The target is a DUF4258 domain-containing protein from Brevibacillus: MQLLIMKHVRERMAERCITHDDVVTTIQNGHVVEAKEGRSVYTHGIIRVVATVHNNEMIVVFTVTYVSSYNRKAEALVMKLKITITEAYKILRNQDEETPP

The starting binder is an antibody Fv: VH: QVQLVQSGAEVKKPGSSVKVSCKASGDTSNILDISWVRQAPGQGLEWMGGIFPSSGGANYAPKFQDTVTITADKSTNTVYMEMRSLRSEDTAVYYCASQGLEKDGDGLTSPWGQGTLVTVSS VL: QSALTQPASVSGSPGQSITISCTGTSSDVGDDYYVSWYQQHPGKAPKLMIFDVSNRPSGVSNRFSGSKSGNTASLTISGLQVEDEADYYCSSLDLEIFRLVFGGGTKLTVL

Here is the predicted structure of the unmutated complex.
């Protein structure tokens, strides 16, 4: 099964500090939470991936986001520190590496 | 290259239904989804809904959810849009349009069908 | 729901640059939305000119460019030509639920 991450999605991943490996891990080790209207939602840890299986040969990724609780943490940092959302995600991801959940 | 060819013009009475076909030819394995878009005379484009032909999963704009059904027949590379309970304001040109993967899935193409005029009058 | 607001008309002379705006709410145009632009000549089906904010399909002139800032997407046509006279529509796709909306359209006149 091949993986295609659309260009728009790759750009948003960079802005959100989400890596290609985050997406692969989420699809390989995540649970399909919902499969309807031709789309599948994979969730693993803090990452959520929305995709479709195309011709049983390829997974086409439409969105990659953090779970709501992680997004709320980032938004709180934006408000508290007066920084960009990208900077907030970078802080949170660095903290995750230093302080395993 | 993908080409989309639609069925011919239709004249319908209020309260009836219409089923428009959209047949894909060419590199059809590259088709990701097919949408239906209508355009009333002198008006703009209005998205009605779409379908992923691989799975048959369809989704609709809220305005059309109760009156429109979109289906796909993979064996014939044909997508259908059926609209029920037709009214005179449903008179429009109905287009199918695909979002498709360019060679090896690296980019996007968006071919459109030629349009199908549906006229609803008593 | 949502409406994408475009100017009803814009005009320019051959050789000039013009810009068509497409403004929505954060629920229609934002970082998580796939914005496209279509050209439609009278009696013809629309043609995709720009996808994903700023990308051109094969065969579309580099005179057409797109951008987005906040909740506003823009289509810029440089080196305006008579054949550019057409209606232009923006669209916004919610990639999570795969729901699309069109703007009201802008008539471009080349004078």
């Amino acid at each position: 099964m091949q993986l295609l991450i659309m260009k728009h999605v790759r750009e948003r991943m960079a802005e959100r500090c989400i890596t290609h490996d985050d997406v692969v891990t989420t699809i390989q080790n995540g649970h399909v939470v919902e499969a309807k209207e031709g789309r599948s939602v994979y969730t693993h840890g803090i990452i959520r991936v929305v995709a479709t299986v195309h011709n049983n040969e390829m997974i086409v990724v439409f969105t990659v986001t953090y779970v709501s609780s992680y997004n709320r943490k980032a938004e709180a940092l934006v408000m508290k520190l007066k920084i960009t959302i990208t900077e907030a995600y970078k802080i949170l991801r660095n903290q995750d590496e230093e302080t395993p959940p | 290259q993908v080409q989309l060819v639609q069925s011919g013009a239709e004249v319908k009475k209020p309260g009836s239904s219409v089923k428009v076909s959209c047949k894909a030819s060419g590199d059809t394995s590259n088709i990701l989804d097919i949408s239906w878009v209508r355009q009333a005379p002198g008006q703009g484009l209005e998205w009605m809904g779409g379908i992923f032909p691989s799975s048959g999963g369809a989704n609709y704009a809220p305005k059309f959810q109760d009156t429109v059904t979109i289906t796909a027949d993979k064996s014939t590379n044909t997508v259908y849009m059926e609209m029920r309970s037709l009214r005179s304001e449903d008179t429009a040109v109905y287009y199918c349009a695909s979002q498709g993967l360019e060679k090896d899935g690296d980019g996007l193409t968006s071919p459109w069908g030629q349009g199908t005029l549906v006229t609803v009058s008593s | 729901q949502s409406a994408l607001t475009q100017p009803a008309s814009v005009s320019g002379s051959p050789g000039q640059s013009i810009t068509i705006s497409c403004t929505g709410t954060s629920s229609d145009v934002g970082d998580d939305y796939y914005v496209s632009w279509y050209q439609q000549h009278p009696g013809k089906a629309p043609k995709l000119m720009i996808f994903d904010v700023s990308n051109r399909p094969s065969g579309v002139s580099n005179r057409f460019s797109g951008s987005k800032s906040g909740n506003t997407a823009s289509l810029t046509i440089s080196g305006l030509q008579v054949e550019d006279e057409a209606d232009y529509y923006c669209s916004s796709l919610d990639l999570e639920i795969f729901r699309l909306v069109f703007g009201g359209g802008t008539k471009l006149t080349v004078l």

The site spans a helical stretch carrying Lys7, His8, Arg10, Arg12 and Arg16, strands carrying Leu4, Arg39, Arg48, His54, Val60 and Phe62, and loop residues including Met6, Glu37 and Asn55. Antibody residues are marked HC (heavy chain) or LC (light chain) and numbered sequentially along each; unmarked residues are the target's. Every structure and outcome here is a computational estimate, not a measurement. The parent is the best design so far.

## Design 1

Glutamine in place of LC Asp52, which hydrogen-bonds to His8, comes with tyrosine in place of LC Phe98, which lies against Arg39 and Phe62. Swapped into the parent, they are predicted to impair binding severely. No reliable pose emerges to show why.

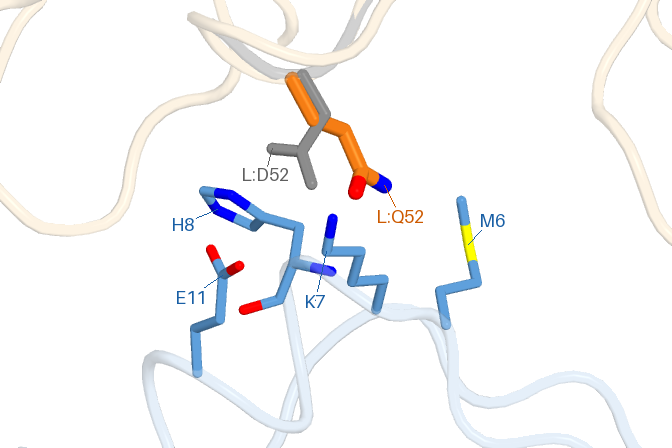
Glutamine in place of LC Asp52, overlaid on the parent's pose near His8 and Glu11, with the old side chain gray, the new orange and target residues blue. Throughout, dashed lines are the polar contacts of just the one model drawn; the discussion ignores those that don't recur across predictions.

## Design 2

We put tyrosine in place of HC Phe52, which rests on Gly38, Arg39 and Phe62, and glutamate in place of LC Ile97, whose backbone bonds to Arg39. Following these swaps, the antibody should bind less tightly, by prediction. The pose is uncertain, though added polarity may suit this patch poorly.

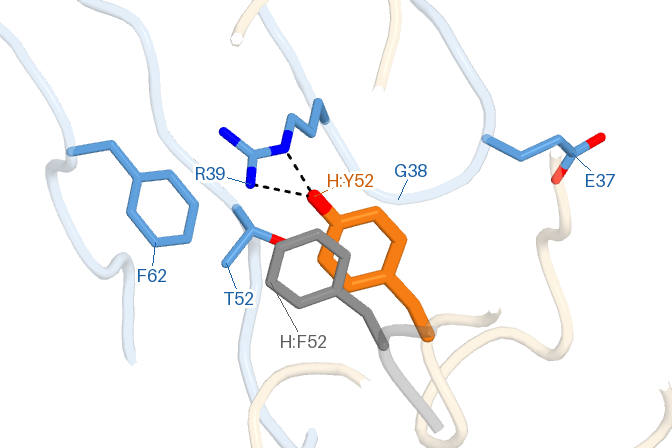
Tyrosine in place of HC Phe52, near Gly38, Arg39 and Phe62.

## Design 3

This has asparagine in place of HC Ile31, leucine in place of HC Gly105 and isoleucine in place of LC Tyr34. The first two graze His54 and Leu4 respectively; the tyrosine contacts Met6 and His8. Binding-wise, the variant is computed to be badly impaired, with no trustworthy pose to explain it.

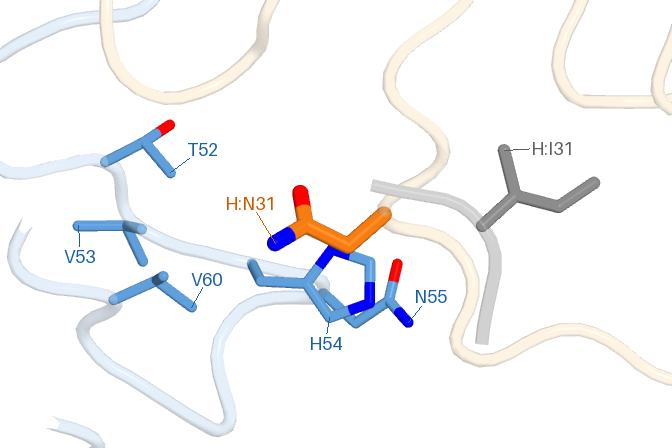
Asparagine in place of HC Ile31, overlaid near His54 and Val60.

## Design 4

Tyrosine in place of HC Asn30 and aspartate in place of HC Ser54, both skirting His54, join proline in place of HC Phe52. We can expect weaker binding. The pose is unresolved, but removing the ring from Phe62 is a plausible cost.

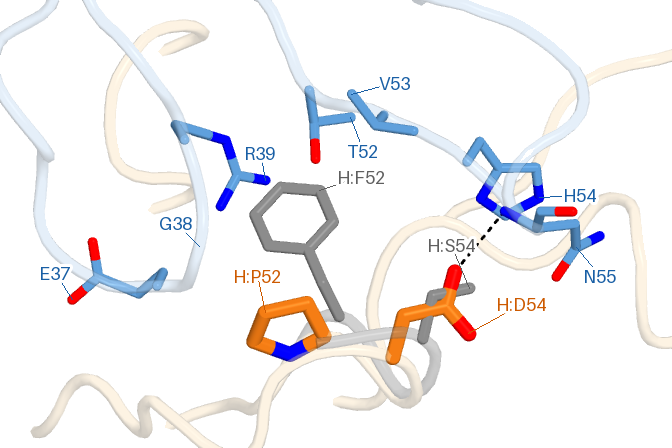
Proline in place of HC Phe52 and aspartate in place of HC Ser54, near Arg39 and His54.

## Design 5

Here we have glutamine in place of HC Ser29, valine in place of HC Ala58 and phenylalanine in place of LC Ile97. The serine's backbone bonds to His54 and Asn55, the isoleucine's to Arg39, and the alanine brushes Glu37. Together the swaps boost predicted binding, making this the parent. HC Gln29 keeps the backbone bonds and HC Val58 stays marginal, while LC Phe97 loses its bond, so the contacts leave the gain unexplained.

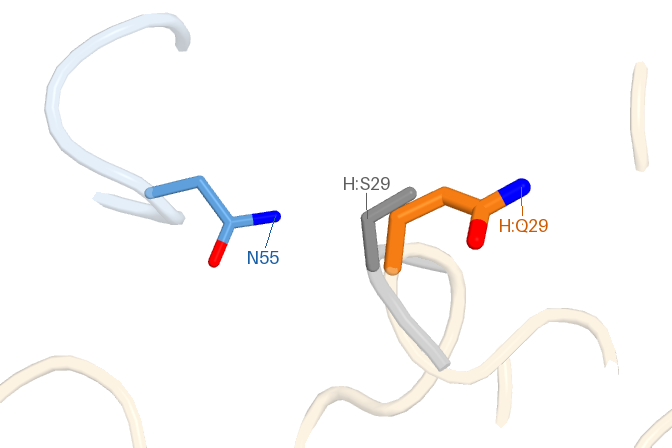
Glutamine in place of HC Ser29, beside Asn55.

## Design 6

Glutamine in place of HC Ile31, asparagine in place of HC Gly57 and tryptophan in place of HC Gly105 alter light contacts at His54, Glu37 and Lys7 respectively. Tyrosine in place of LC Leu95 changes a side chain packed against His8 and Phe62. The resulting antibody is predicted to bind far less tightly. Crowding is possible, but there is no dependable pose to check.

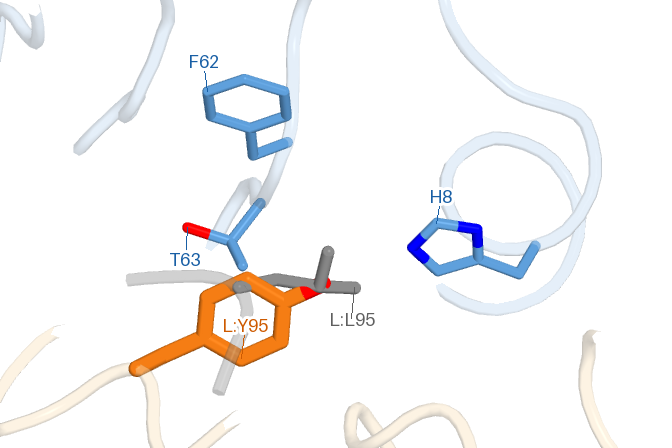
Tyrosine in place of LC Leu95, overlaid near His8, Phe62 and Thr63.

## Design 7

Leucine in place of HC Lys103, methionine in place of HC Gly107 and tryptophan in place of LC Leu100 change residues without stable contacts. Leucine in place of LC Tyr34 alters packing on Met6 and His8. Modelled binding is improved, and all four carry forward. LC Leu34 keeps His8, HC Met107 takes up Met6, and the backbone of HC Asp104 bonds to Arg10. The nonpolar pairing of methionines may help, though no swap is isolated.

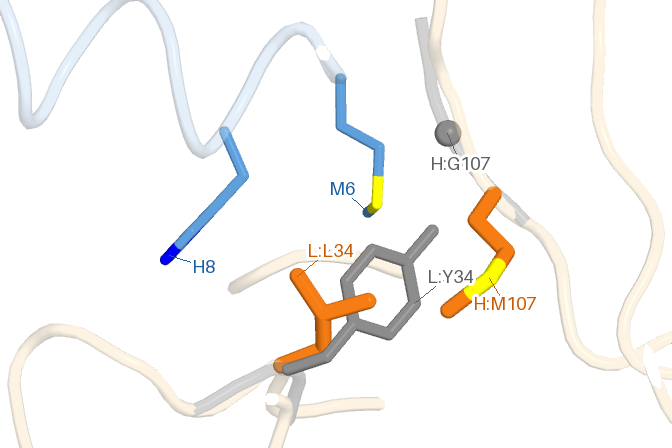
Leucine in place of LC Tyr34 and methionine in place of HC Gly107, near Met6 and His8.

## Design 8

Serine in place of HC Gln29, now also bonding Asn55 through its side chain, and glycine in place of HC Met107, on Met6, restore starting residues. There is reason to expect weaker binding. The Asn55 bonds and that Met6 packing vanish, and HC Leu101 leaves Leu4 and Val60, suggesting at least one longer side chain is useful.

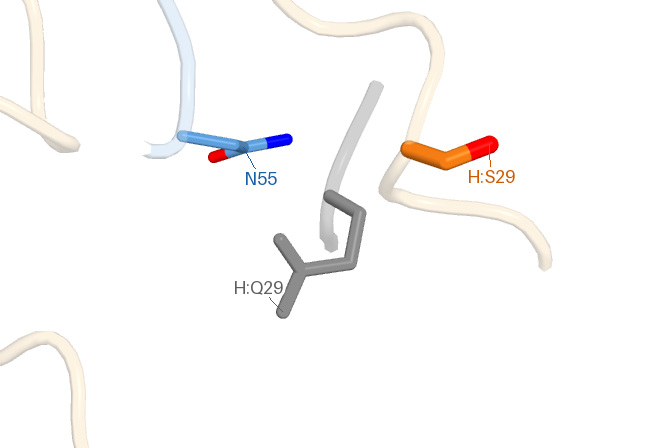
Serine in place of HC Gln29, beside Asn55.

## Design 9

We try leucine in place of HC Phe52, serine in place of HC Gly105, asparagine in place of LC Asp52 and arginine in place of LC Glu96. The originals engage Phe62, the Lys7 backbone, His8 and Arg48 respectively. Swapped in, these sharply impair predicted binding. All four interactions go, though HC Ser105 packs against Lys7 and LC Asn52 finds Arg12. Trading a salt bridge for a positive charge near arginines probably contributes.

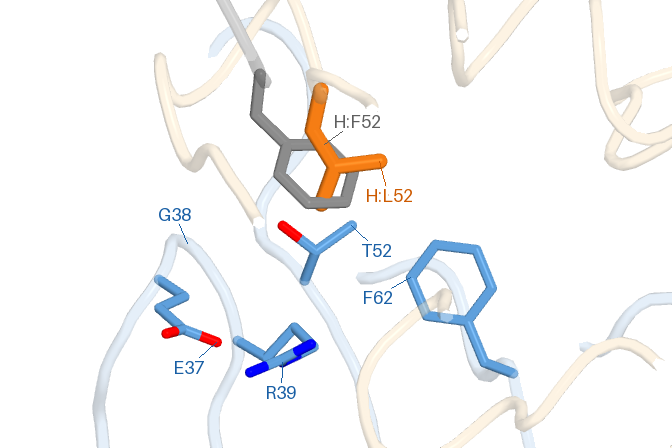
Leucine in place of HC Phe52, near Arg39 and Phe62.

## Design 10

Alanine in place of HC Gly100 and asparagine in place of LC Asp94 change residues with no lasting target contact. Following this, the antibody is predicted to bind more tightly and becomes the parent. Neither new residue gains a contact, so any benefit is presumably indirect, perhaps through loop shape.

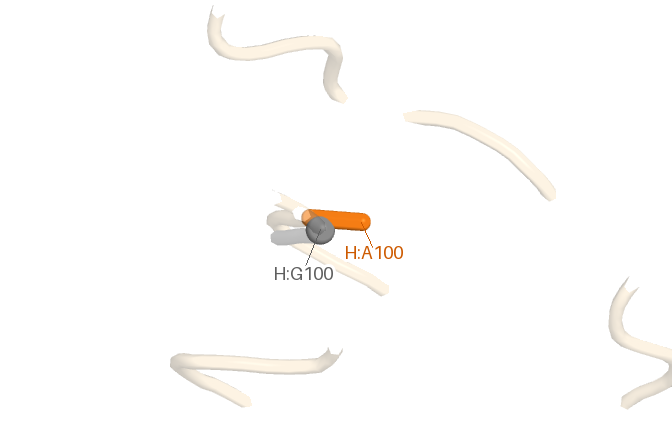
Alanine in place of HC Gly100, with no target residue close enough to draw.

## Design 11

Arginine in place of HC Gly57, which grazes Glu37 and Gly38, accompanies threonine in place of LC Asp52, the partner of His8. Computed binding is heavily impaired. No convincing pose results, although threonine may be unable to reproduce the His8 bond.

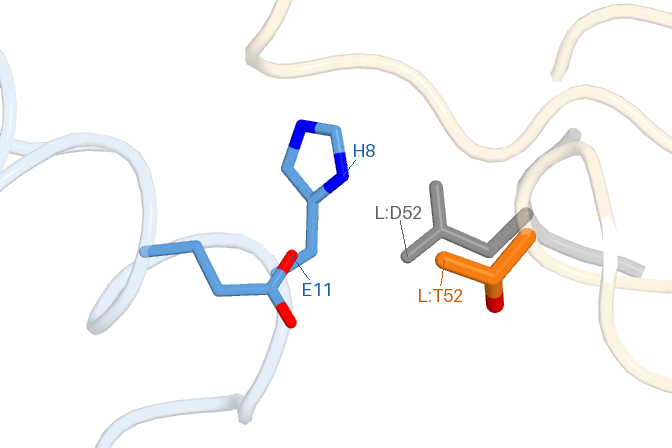
Threonine in place of LC Asp52, overlaid near His8 and Glu11.

## Design 12

Next come aspartate in place of LC Glu96, salt-bridged to Arg48, and isoleucine in place of LC Phe98, against Phe62. We can expect much weaker binding. Both new residues settle against Arg39, losing those partners. Aspartate keeps the charge but may lack the reach, and isoleucine offers no aromatic face.

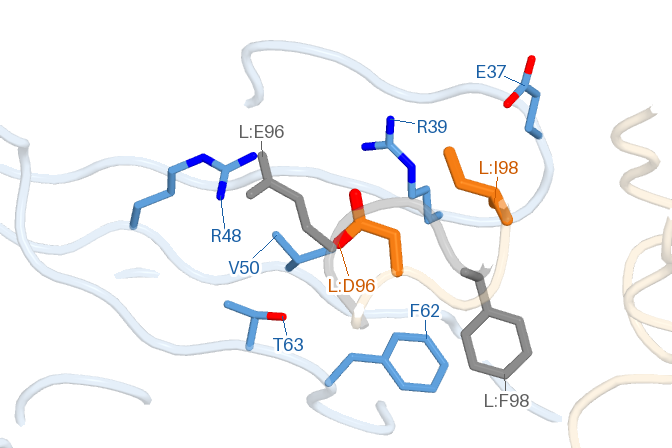
Aspartate in place of LC Glu96 and isoleucine in place of LC Phe98, near Arg39, Arg48 and Phe62.

## Design 13

This pairs tyrosine in place of LC Leu34, on His8, with leucine in place of LC Phe98, on Phe62. In the parent, these swaps are predicted to impair binding. The tyrosine retains His8 while the leucine misses Phe62, making the lost ring the likelier cause.

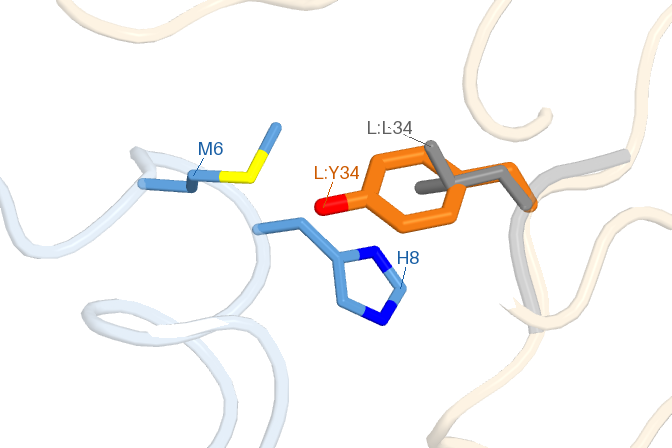
Tyrosine in place of LC Leu34, near Met6 and His8.

## Design 14

Asparagine in place of HC Gly105, backbone-bonded to Lys7, joins isoleucine in place of LC Leu95 and glutamate in place of LC Phe98, both Phe62 contacts. Afterwards, the antibody is expected to bind far less tightly. The pose is unreliable, but burying a carboxylate against Phe62 could be costly.

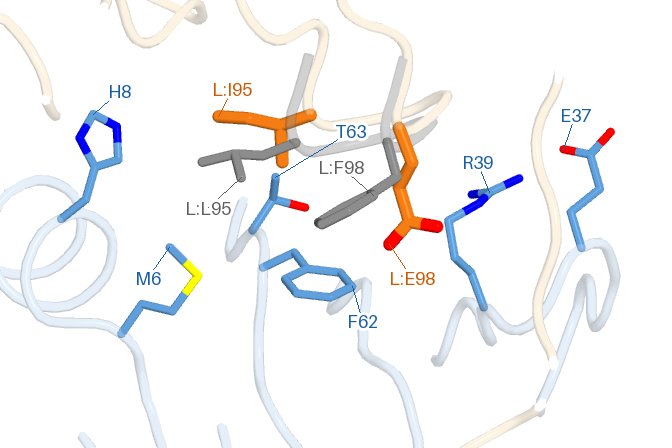
Isoleucine in place of LC Leu95 and glutamate in place of LC Phe98, overlaid near Met6, His8 and Phe62.

## Design 15

We put alanine in place of HC Val58, at the edge of Glu37, and aspartate in place of HC Gly105, bonded to Lys7. For predicted binding, the variant is greatly impaired. The alanine still brushes Glu37, but the Lys7 bond goes, as does HC Asp104's to Arg10. This loop may need glycine's backbone freedom.

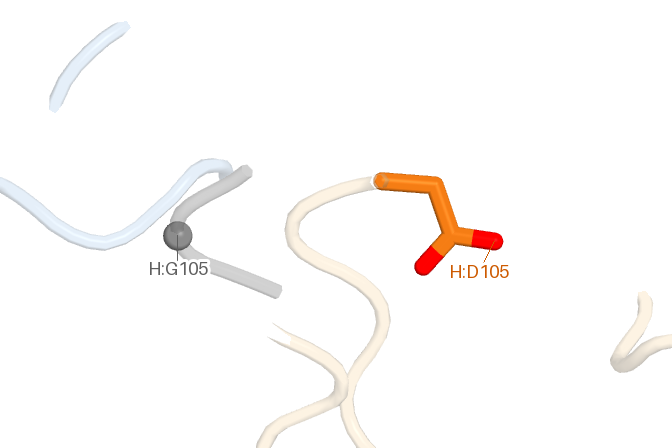
Aspartate in place of HC Gly105, with the parent overlaid on the new pose and no target residue close enough to draw.

## Design 16

Asparagine in place of HC Ile31, near His54, comes with leucine in place of LC Asp32, which salt-bridges Arg16 and touches Thr63. There is reason to expect far weaker binding. No firm pose is found; leucine cannot make the salt bridge, but either swap could be responsible.

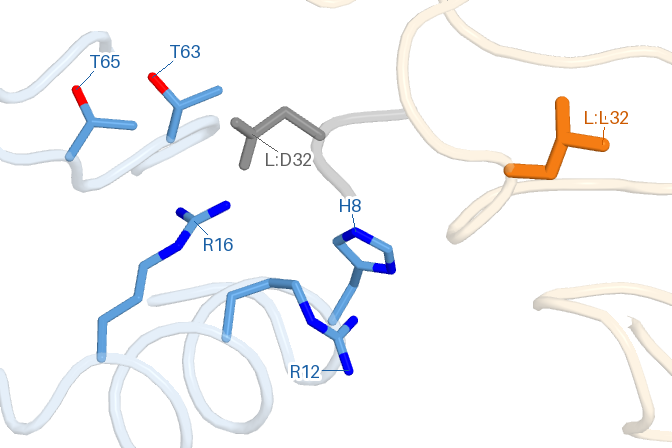
Leucine in place of LC Asp32, overlaid near Arg12, Arg16 and Thr63.

## Design 17

Here it is leucine in place of HC Val58, beside Glu37, and asparagine in place of HC Asp104, whose backbone bonds to Arg10. Swapped in, they strongly impair modelled binding. The leucine stays peripheral and the Arg10 bond disappears. The negative charge may help position this loop against the basic helix.

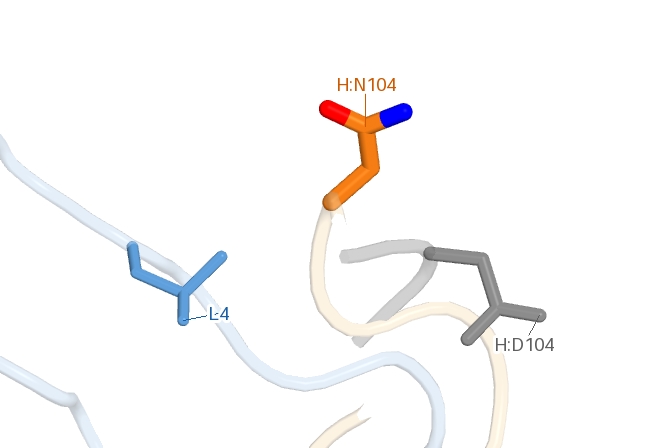
Asparagine in place of HC Asp104, near Leu4.

## Design 18

Valine in place of HC Gly57, skimming Glu37 and Gly38, goes with lysine in place of LC Tyr33, skimming His8. Following these swaps, predicted binding is much looser. The valine packs against Glu37 while HC Phe52 loses Glu37, Gly38 and Arg39, suggesting displacement. The lysine lies near Arg12, which may repel it.

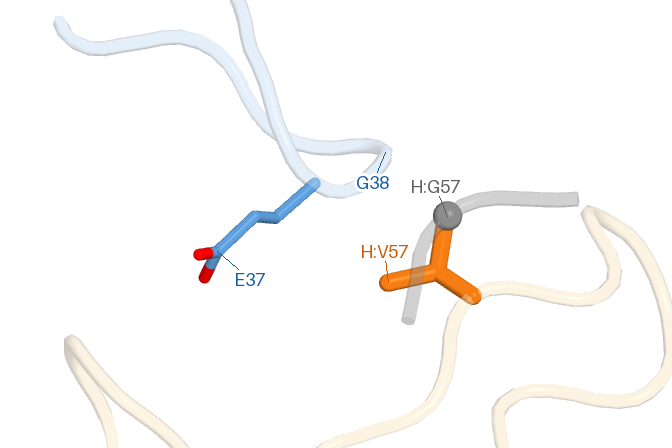
Valine in place of HC Gly57, near Glu37 and Gly38.

## The resulting antibody

Design 10 is the best overall, with a confidently modelled interface and predicted binding far better than the start: VH: QVQLVQSGAEVKKPGSSVKVSCKASGDTQNILDISWVRQAPGQGLEWMGGIFPSSGGVNYAPKFQDTVTITADKSTNTVYMEMRSLRSEDTAVYYCASQALELDGDMLTSPWGQGTLVTVSS VL: QSALTQPASVSGSPGQSITISCTGTSSDVGDDYLVSWYQQHPGKAPKLMIFDVSNRPSGVSNRFSGSKSGNTASLTISGLQVEDEADYYCSSLNLEFFRWVFGGGTKLTVL

It carries HC Gln29, Val58, Ala100, Leu103 and Met107, and LC Leu34, Asn94, Phe97 and Trp100.

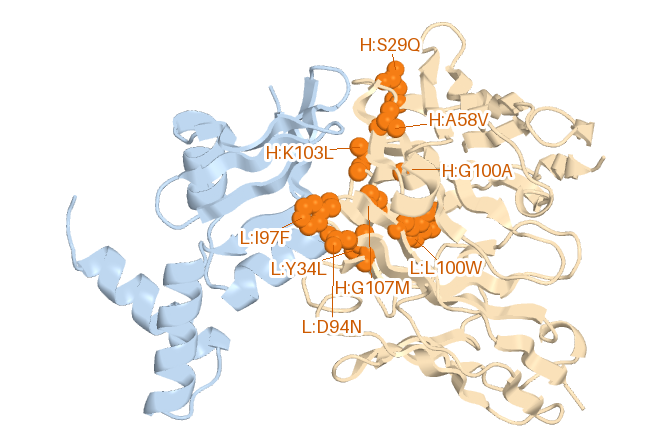
The final complex, with the target pale blue, the antibody pale orange and changed side chains as orange spheres.

Since swaps always came in groups, preferences at single positions are inferences. The predictions favor a nonpolar core: phenylalanines at HC 52 and LC 98 and leucine at LC 95 around Phe62, HC Met107 on Met6, HC Leu101 on Leu4 and Val60, and LC Leu34 on His8. Around it they favor LC Asp32 for Arg16, the longer LC Glu96 for Arg48, LC Asp52 for His8 and HC Gln29 for Asn55, with HC Asp104 and HC Gly105 presenting backbone to Arg10 and Lys7.

They disfavor removing or shortening those acids, replacing the two phenylalanines even with tyrosine, adding positive charge near the target's arginines, making HC Ile31 polar, and putting side chains on HC Gly57 or HC Gly105.